Client: The surface my nanobody covers is a patch of strands, helices and loops on a DUF4440 domain-containing protein from Chromobacterium.

The target is: MEDTDRLYRHLIDKEAALLTKAIRRDVAMLDRMIADDFLEFGASGTAFGKREVLQQLPAAEDGPAIHAQDFQARRLGEDVVQITFKSVRAPASSAPRYTLRSSIWRRRDNAWQMVFHQGTVTEPFAVV

The starting nanobody is: EVQLLESGGGLVQPGGSLRLSCAASGFTLSRYDMSWVRQAPGKGPEWVSGINGGTGDIYYARSVKGRFTISRDNSKNTLYLQMNSLRAEDTAVYYCARERWSDYFIIFDDPFDYRGQGTLVTVSS

Structure prediction before any mutation:
């Protein structure tokens, strides 16, 4: 149980690191943290993979920070962990956007990589 | 070609009403999240109201809730803002704007990809 708790904290820390600009600008780090068969179903209603992320995210201009809270992790299999959390982004010129999020992390060759992410728009929640 | 054309602005006394219209062309309005944003003289833009394209859910800024009503007519591809109980602080140029969503890994600085030219609302005695 302590090893599982350490794994969950480790993967939540990796998820949180992916929200930072430093990691998002680092192509080599993104390549290591995201699986080659990665898929995102974006809250915008689009679908895209690792190629699009590596091409676009490092060059993106700074946007409003994503605040994330209420991280939970659960093991779906020996090499599979799901992380769920809530996020909000509030640009100065539009309404805050509240999103429920799910990521699937998979271990291959002793490395954990994100293989799937989905965001779902939701009603406002209390921000902590 | 995407176009957004606002109309309905004008001079009105405090307590009065105006209805703004935004005619959209080049896209199906109901497939996109749409907003009204205003910019008062010497101030930055302020989000006023929005409608979700998929669900039709409606949101208001606290400063206008209960006084303004957003609506749309999908058969005319037109967005509306009914403004009641107008106050001097509602004086601004009002813009209709089409939202674009940032995803987890695909990010946009500007939450709007298209705006109209705006229509001026002046609330003055």
């Amino acid at each position: 149980m302590e090893d599982t708790d350490r794994l969950y904290r480790h993967l939540i820390d990796k998820e949180a690191a992916l929200l930072t600009k430093a990691i998002r600008r680092d192509v080599a780090m993104l390549d290591r943290m995201i699986a080659d068969d990665f898929l995102e179903f974006g809250a915008s209603g689009t679908a895209f993979g690792k190629r699009e992320v590596l091409q676009q995210l490092p060059a993106a201009e700074d946007g409003p920070a994503i605040h994330a809270q209420d991280f939970q992790a659960r093991r779906l299999g020996e090499d599979v962990v799901q992380i769920t959390f809530k996020s909000v982004r509030a640009p100065a010129s539009s309404a805050p956007r509240y999103t429920l999020r799910s990521s699937i992390w998979r271990r291959r060759d002793n490395a954990w990589q994100m293989v799937f992410h989905q965001g779902t728009v939701t009603e406002p929640f209390a921000v902590v | 070609e995407v176009q957004l054309l606002e109309s309905g602005g004008g001079l009105v006394q405090p307590g009065g009403s105006l209805r703004l219209s935004c005619a959209a062309s080049g896209f199906t309005l109901s497939r996109y999240d749409m907003s009204w944003v205003r910019q008062a003289p010497g101030k930055g833009p302020e989000w006023v109201s929005g409608i979700n394209g998929g669900t039709g859910d409606i949101y208001y800024a606290r400063s206008v809730k209960g006084r303004f009503t957003i609506s749309r007519d999908n058969s005319k591809n037109t967005l509306y803002l009914q403004m009641n109980s107008l106050r001097a602080e509602d004086t601004a140029v009002y813009y209709c704007a089409r939202e674009r969503w940032s995803d987890y890994f695909i990010i946009f600085d500007d939450p709007f990809d298209y705006r109209g030219q705006g229509t001026l609302v002046t609330v003055s005695s």

How should I read the comparisons between variants?

Consultant: Every structure and effect here is computed from a model of the interface, not measured. Each round is compared with the running best, initially your starting nanobody. Numbering is sequential along each chain and follows no antibody scheme.

Client: How would you categorise D57S: affinity-enhancing, reducing or neutral?

Consultant: Affinity-enhancing, by prediction, so it joins the running best. In the binder's CDR2, Asp57 sits close to the target's Glu123, and both are negative. Serine hydrogen-bonds to that glutamate instead, so the gain plausibly comes from trading repulsion for a polar partner.

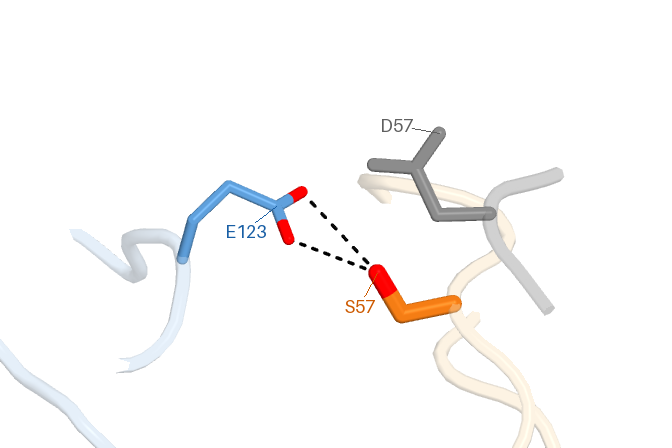
D57S beside target Glu123, with the old side chain gray, the new one orange and target residues blue. Here and below, any dashes link polar atoms that lie close in one sampled model; a bond that most other predictions lack is treated as absent in the text.

Client: Does the variant with Y104M and I106L represent an improvement in binding?

Consultant: No, a large predicted regression, and neither swap stays. In CDR3, Tyr104 hydrogen-bonds to target Glu15 and lies against Leu19, Phe85, Arg101, Met114 and His117. Binder Ile106 meets target Phe48, Glu52 and Gln56. Methionine lacks tyrosine's ring and hydroxyl, which may matter, but the variant cannot be placed reliably on the target and the two effects cannot be separated.

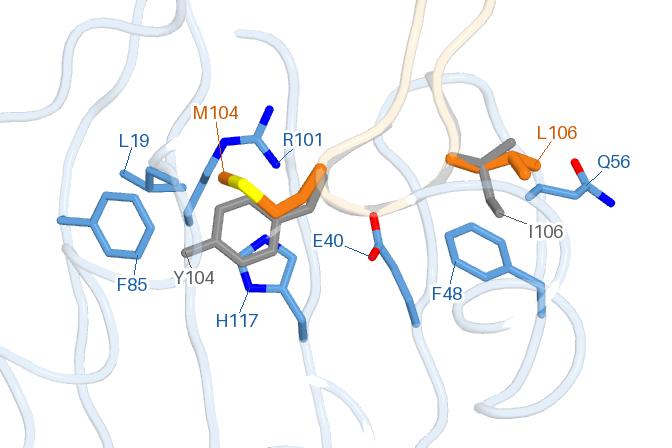
Y104M and I106L among target Leu19, Glu40, Phe48, Gln56, Phe85, Arg101 and His117.

Client: Suppose someone swaps in Y59I and D103Y. Would that be an upgrade?

Consultant: No, a steep downgrade in modelled binding, so the running best stands. Tyr59 in CDR2 rests on target Ala95. Asp103 in CDR3 fits against target Gly42 and Phe48, hydrogen-bonding to Ser44, Thr46 and the backbone of Ala43 and Ser44. A bulky tyrosine may not fit that polar niche, though no dependable bound arrangement emerges and either swap could contribute.

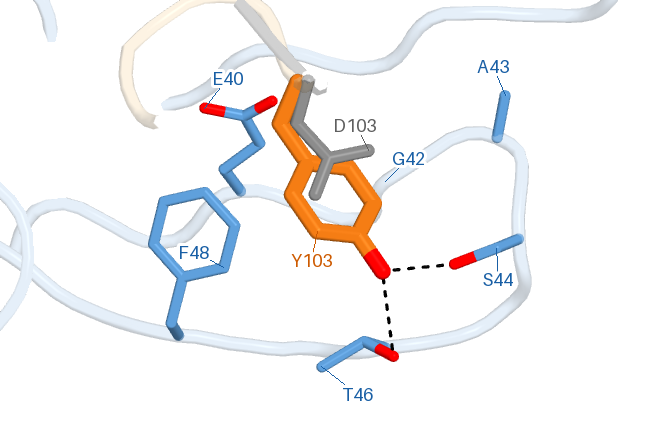
D103Y with target Glu40, Gly42, Ala43, Ser44, Thr46 and Phe48.

Client: Is binding diminished with F108V and D109K?

Consultant: No, it is predicted to be enhanced, and both CDR3 swaps carry forward. Binder position 108 has no lasting target contact with either side chain. Binder Asp109 touches target Glu61 and hydrogen-bonds to its backbone, while the lysine has no settled partner in this round. Removing a negative charge beside a glutamate could help, but neither swap can take the credit alone.

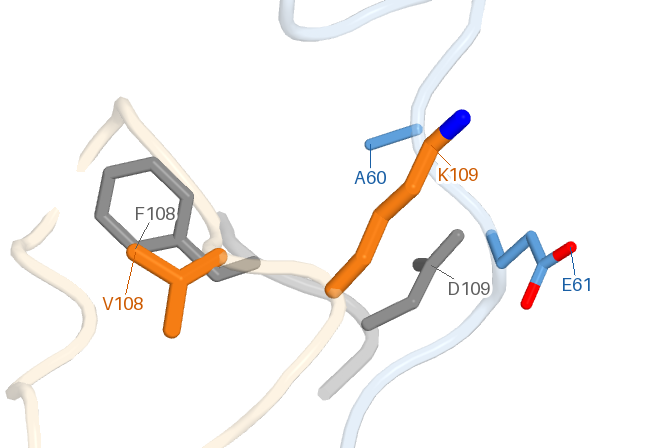
F108V and D109K with target Ala60 and Glu61.

Client: Which category does Y104I fall into?

Consultant: Affinity-reducing in the model, so tyrosine stays. Isoleucine still reaches target Leu19, Arg101 and His117, but loses Phe85 and the hydrogen bond to Glu15. The backbone bonds from binder positions 104 and 105 to target Glu40 also go, and binder Phe105 exchanges target Ile34 for His117. The tyrosine seems both to fill its site and to align the neighbouring backbone.

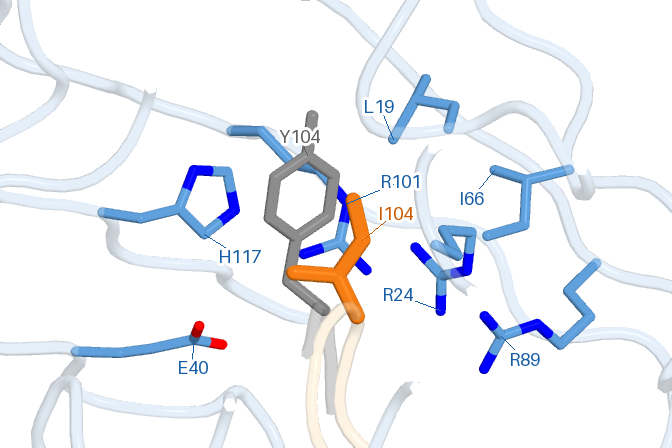
Y104I among target residues including Leu19, Arg24, Glu40, Arg101 and His117.

Client: Is S102A an improvement in binding?

Consultant: No, the prediction is a regression, and serine is retained. Either side chain at this CDR3 position only grazes target Arg89 and Arg97. The swap removes a hydroxyl, but the contacts do not explain the loss.

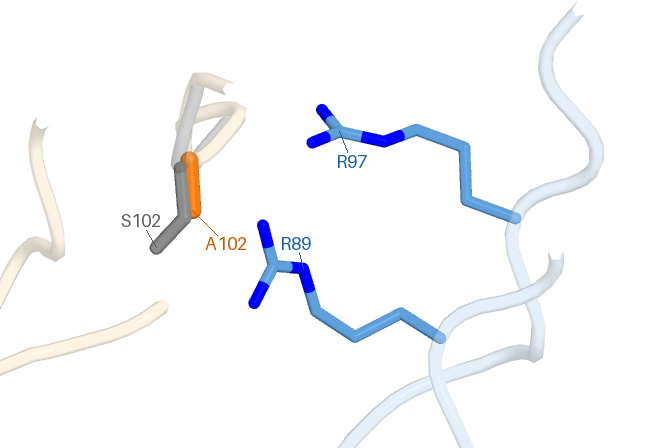
S102A with target Arg89 and Arg97.

Client: Would swapping in I107P and K109S be an upgrade?

Consultant: No, a computed downgrade, and both are dropped. In CDR3, Ile107 only brushes the target, whereas proline settles against target Leu57 and Ala60. Binder Thr55 also gains target Val121, and binder position 109 has no stable contact either way. Proline may constrain the loop unfavourably, or the lost positive charge may matter. Added contacts do not guarantee a better design.

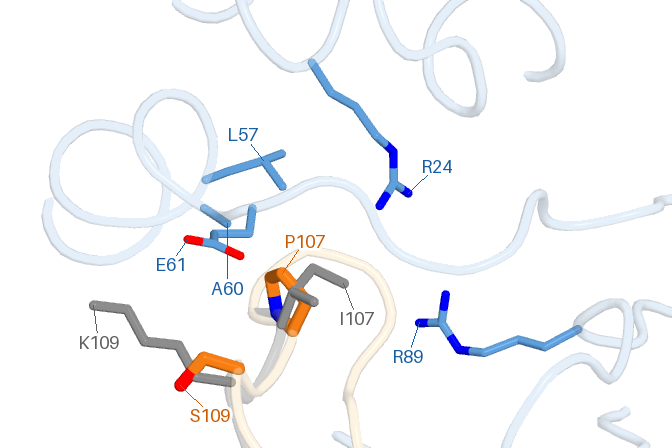
I107P and K109S with target Arg24, Leu57, Ala60, Glu61 and Arg89.

Client: Do L29F and R100N diminish binding?

Consultant: No, modelled binding is enhanced, and both enter the running best. Position 29 in CDR1 makes no regular target contact before or after, and position 100 in CDR3 only skims target Arg97 in both forms. The contacts leave this gain unexplained. Less positive charge near that arginine, or better support for the loops, are only possibilities.

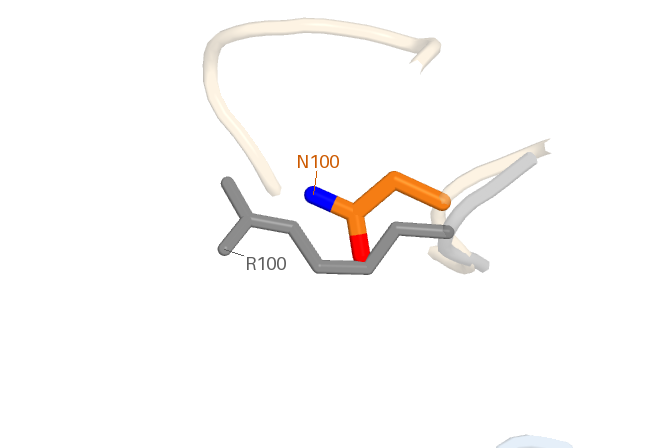
R100N, with no target residue near enough to be drawn.

Client: How would you categorise D103G?

Consultant: As affinity-reducing, on prediction, so aspartate stays. Glycine gives up the hydrogen bonds to target Ala43, Ser44 and Thr46, and has just fleeting contact with Glu40 and Arg89. Binder Trp101 also loses target Val121, and binder Phe105 loses target Arg24. The aspartate sits near the like charge of target Glu40, but its bonding apparently outweighs that cost.

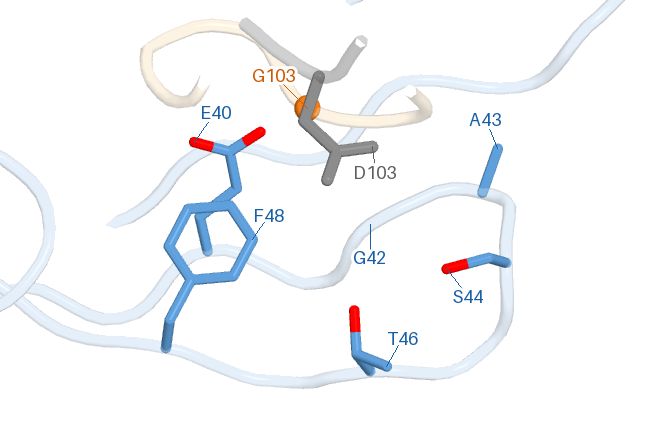
D103G with target Glu40, Gly42, Ala43, Ser44, Thr46 and Phe48.

Client: Does Y59R together with D103G improve binding?

Consultant: No, a severe regression is predicted, and neither is kept. In the running best, binder Tyr59 lies against target Ala95, Pro96, Tyr98 and Pro124. This variant replaces that ring with a flexible, charged chain and removes the side chain of binder Asp103. Its position on the target is too uncertain to read contacts from, but a larger fall than with D103G alone suggests that Y59R adds harm.

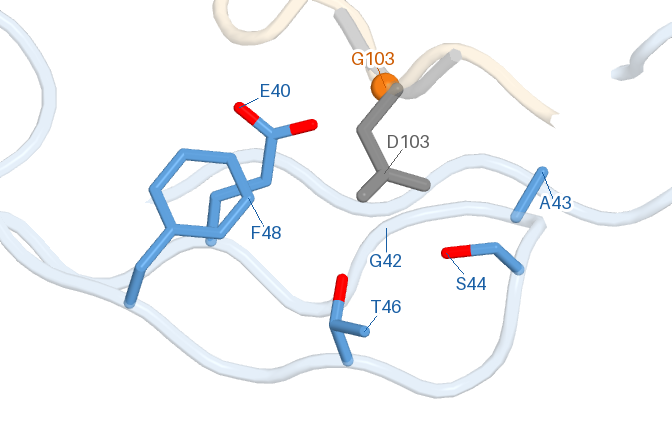
The D103G swap of this pair, with target Glu40, Gly42, Ala43, Ser44, Thr46 and Phe48.

Client: Suppose W101Y and F105Y go in. Is that an upgrade?

Consultant: No, a major downgrade in expected binding, leaving the running best unchanged. In CDR3, Trp101 spans target Ala43, Ser44, Arg97 and Val121, while the smaller tyrosine keeps only Ser44 and Arg97. At binder position 105, tyrosine loses target Leu18, Arg24 and the backbone bond to Glu40. Binder Asp103 also loses its bond to target Thr46. A hydroxyl may be unwelcome in the largely hydrophobic pocket around position 105, though either swap could be responsible.

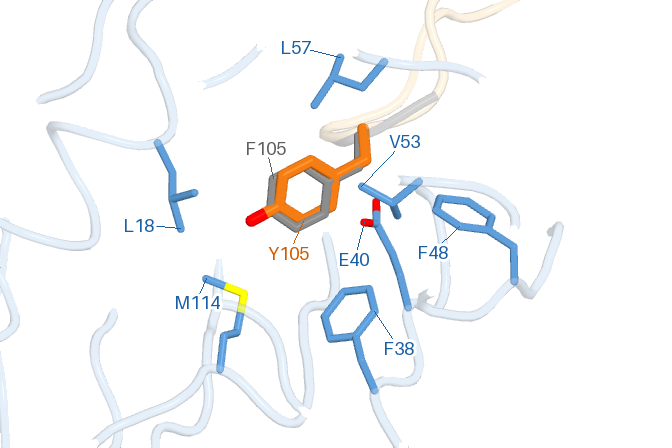
F105Y among target Leu18, Phe38, Glu40, Phe48, Val53, Leu57 and Met114.

Client: Is binding diminished in the Y59L variant?

Consultant: Yes, greatly diminished in the prediction, so tyrosine remains. Leucine keeps target Ala95 and Pro96 but no longer reaches Tyr98 or Pro124. A new backbone hydrogen bond from binder Ser102 to target Arg89 does not compensate. As a single swap, this suggests that the long, flat tyrosine bridges a patch that leucine cannot.

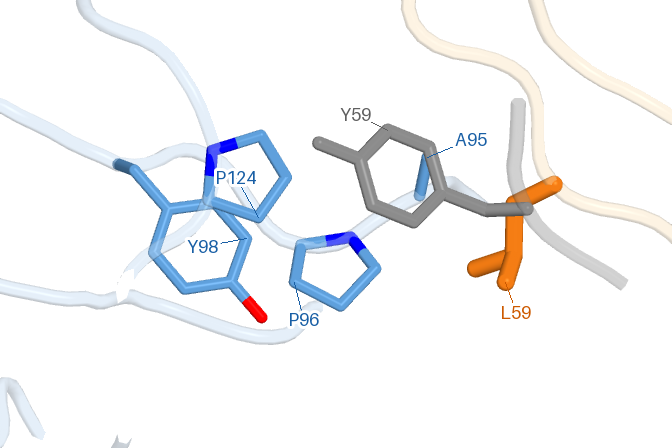
Y59L with target Ala95, Pro96, Tyr98 and Pro124.

Client: Is F105V affinity-enhancing, reducing or neutral?

Consultant: Strongly affinity-reducing, as computed, and it is not kept. Binder Phe105 contacts target Leu18, Arg24, Ile34, Phe38, Val53, Leu57 and Met114. Valine manages only target Phe38, Phe48 and Val53, and loses the backbone bond to Glu40. Binder Asp103 lets go of target Thr46 too. New hydrogen bonds appear from binder Glu99, Asn100 and Tyr104, but they seem a poor exchange for an underfilled pocket.

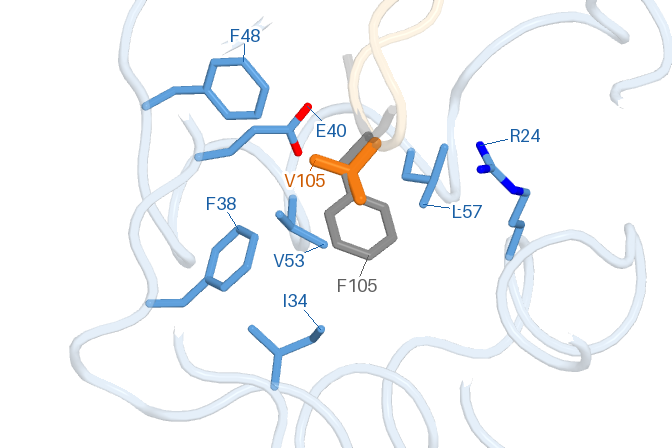
F105V among target Arg24, Ile34, Phe38, Glu40, Phe48, Val53 and Leu57.

Client: Do N100W and I106V represent an improvement?

Consultant: No, a large regression in predicted binding, so both are discarded. Binder Asn100 has marginal contact with target Arg97, and tryptophan finds no consistent partner. Shortening binder Ile106 to valine preserves target Phe48 but loses Glu52 and Gln56 on the helix. Either the shorter reach or the added bulk in CDR3 could account for the fall.

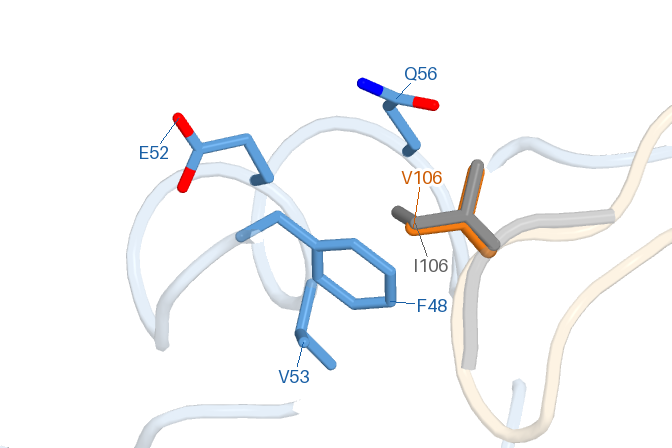
I106V with target Phe48, Glu52, Val53 and Gln56.

Client: Suppose someone swaps in S102D and P111E. Would binding get an upgrade?

Consultant: No, the model gives a sharp downgrade, and the running best holds. Both CDR3 positions start with only glancing contact. Asp102 gains a salt bridge to target Arg89, and Glu111 a hydrogen bond to target Ser93. Binder Asn100 adds a backbone bond to target Arg97, while binder Phe105 loses target Arg24. These mostly favourable-looking changes do not explain the result. Losing proline's rigidity or stripping water from the new charges might cost more than the bonds return.

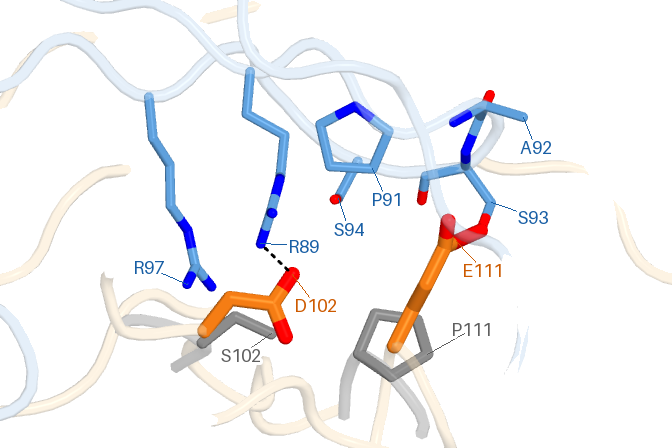
S102D and P111E with target Arg89, Pro91, Ala92, Ser93, Ser94 and Arg97.

Client: Which design ranks best overall?

Consultant: The one carrying L29F, D57S, R100N, F108V and D109K: EVQLLESGGGLVQPGGSLRLSCAASGFTFSRYDMSWVRQAPGKGPEWVSGINGGTGSIYYARSVKGRFTISRDNSKNTLYLQMNSLRAEDTAVYYCARENWSDYFIIVKDPFDYRGQGTLVTVSS

Its predicted binding is far better than the start's, with moderate confidence in the interface. Some peripheral contacts vary between models: here binder Ser57 rests against target Pro124, and binder Lys109 touches target Glu61.

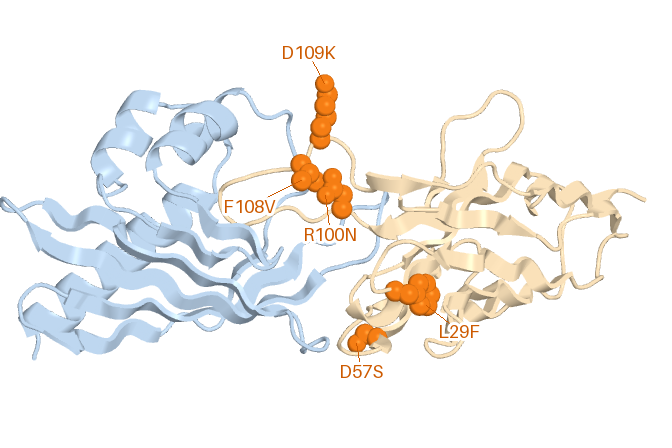
The whole final complex, with the target pale blue, the binder pale orange and side chains that differ from the start as orange spheres.

Client: What does this target want from a binder?

Consultant: The predictions favor an intact CDR3 core. That means Asp103 for hydrogen bonds around target Ser44 and Thr46, Tyr104 for ring packing and a bond to target Glu15, and Phe105 to fill the hydrophobic pocket. In CDR2, they favor the reach of aromatic Tyr59. The binder's broad Trp101 and hydrophobic Ile106 also look worth keeping, though their evidence comes only from paired swaps, and Ser102 is preferred to alanine.

At the edges, they favor a small polar residue over an acid at binder position 57, near target Glu123, and possibly no acid at 109, near target Glu61. They argue against replacing the aromatic anchors with smaller aliphatic side chains, removing a well-bonded aspartate just because another acid is near, or assuming that a new salt bridge makes a better design.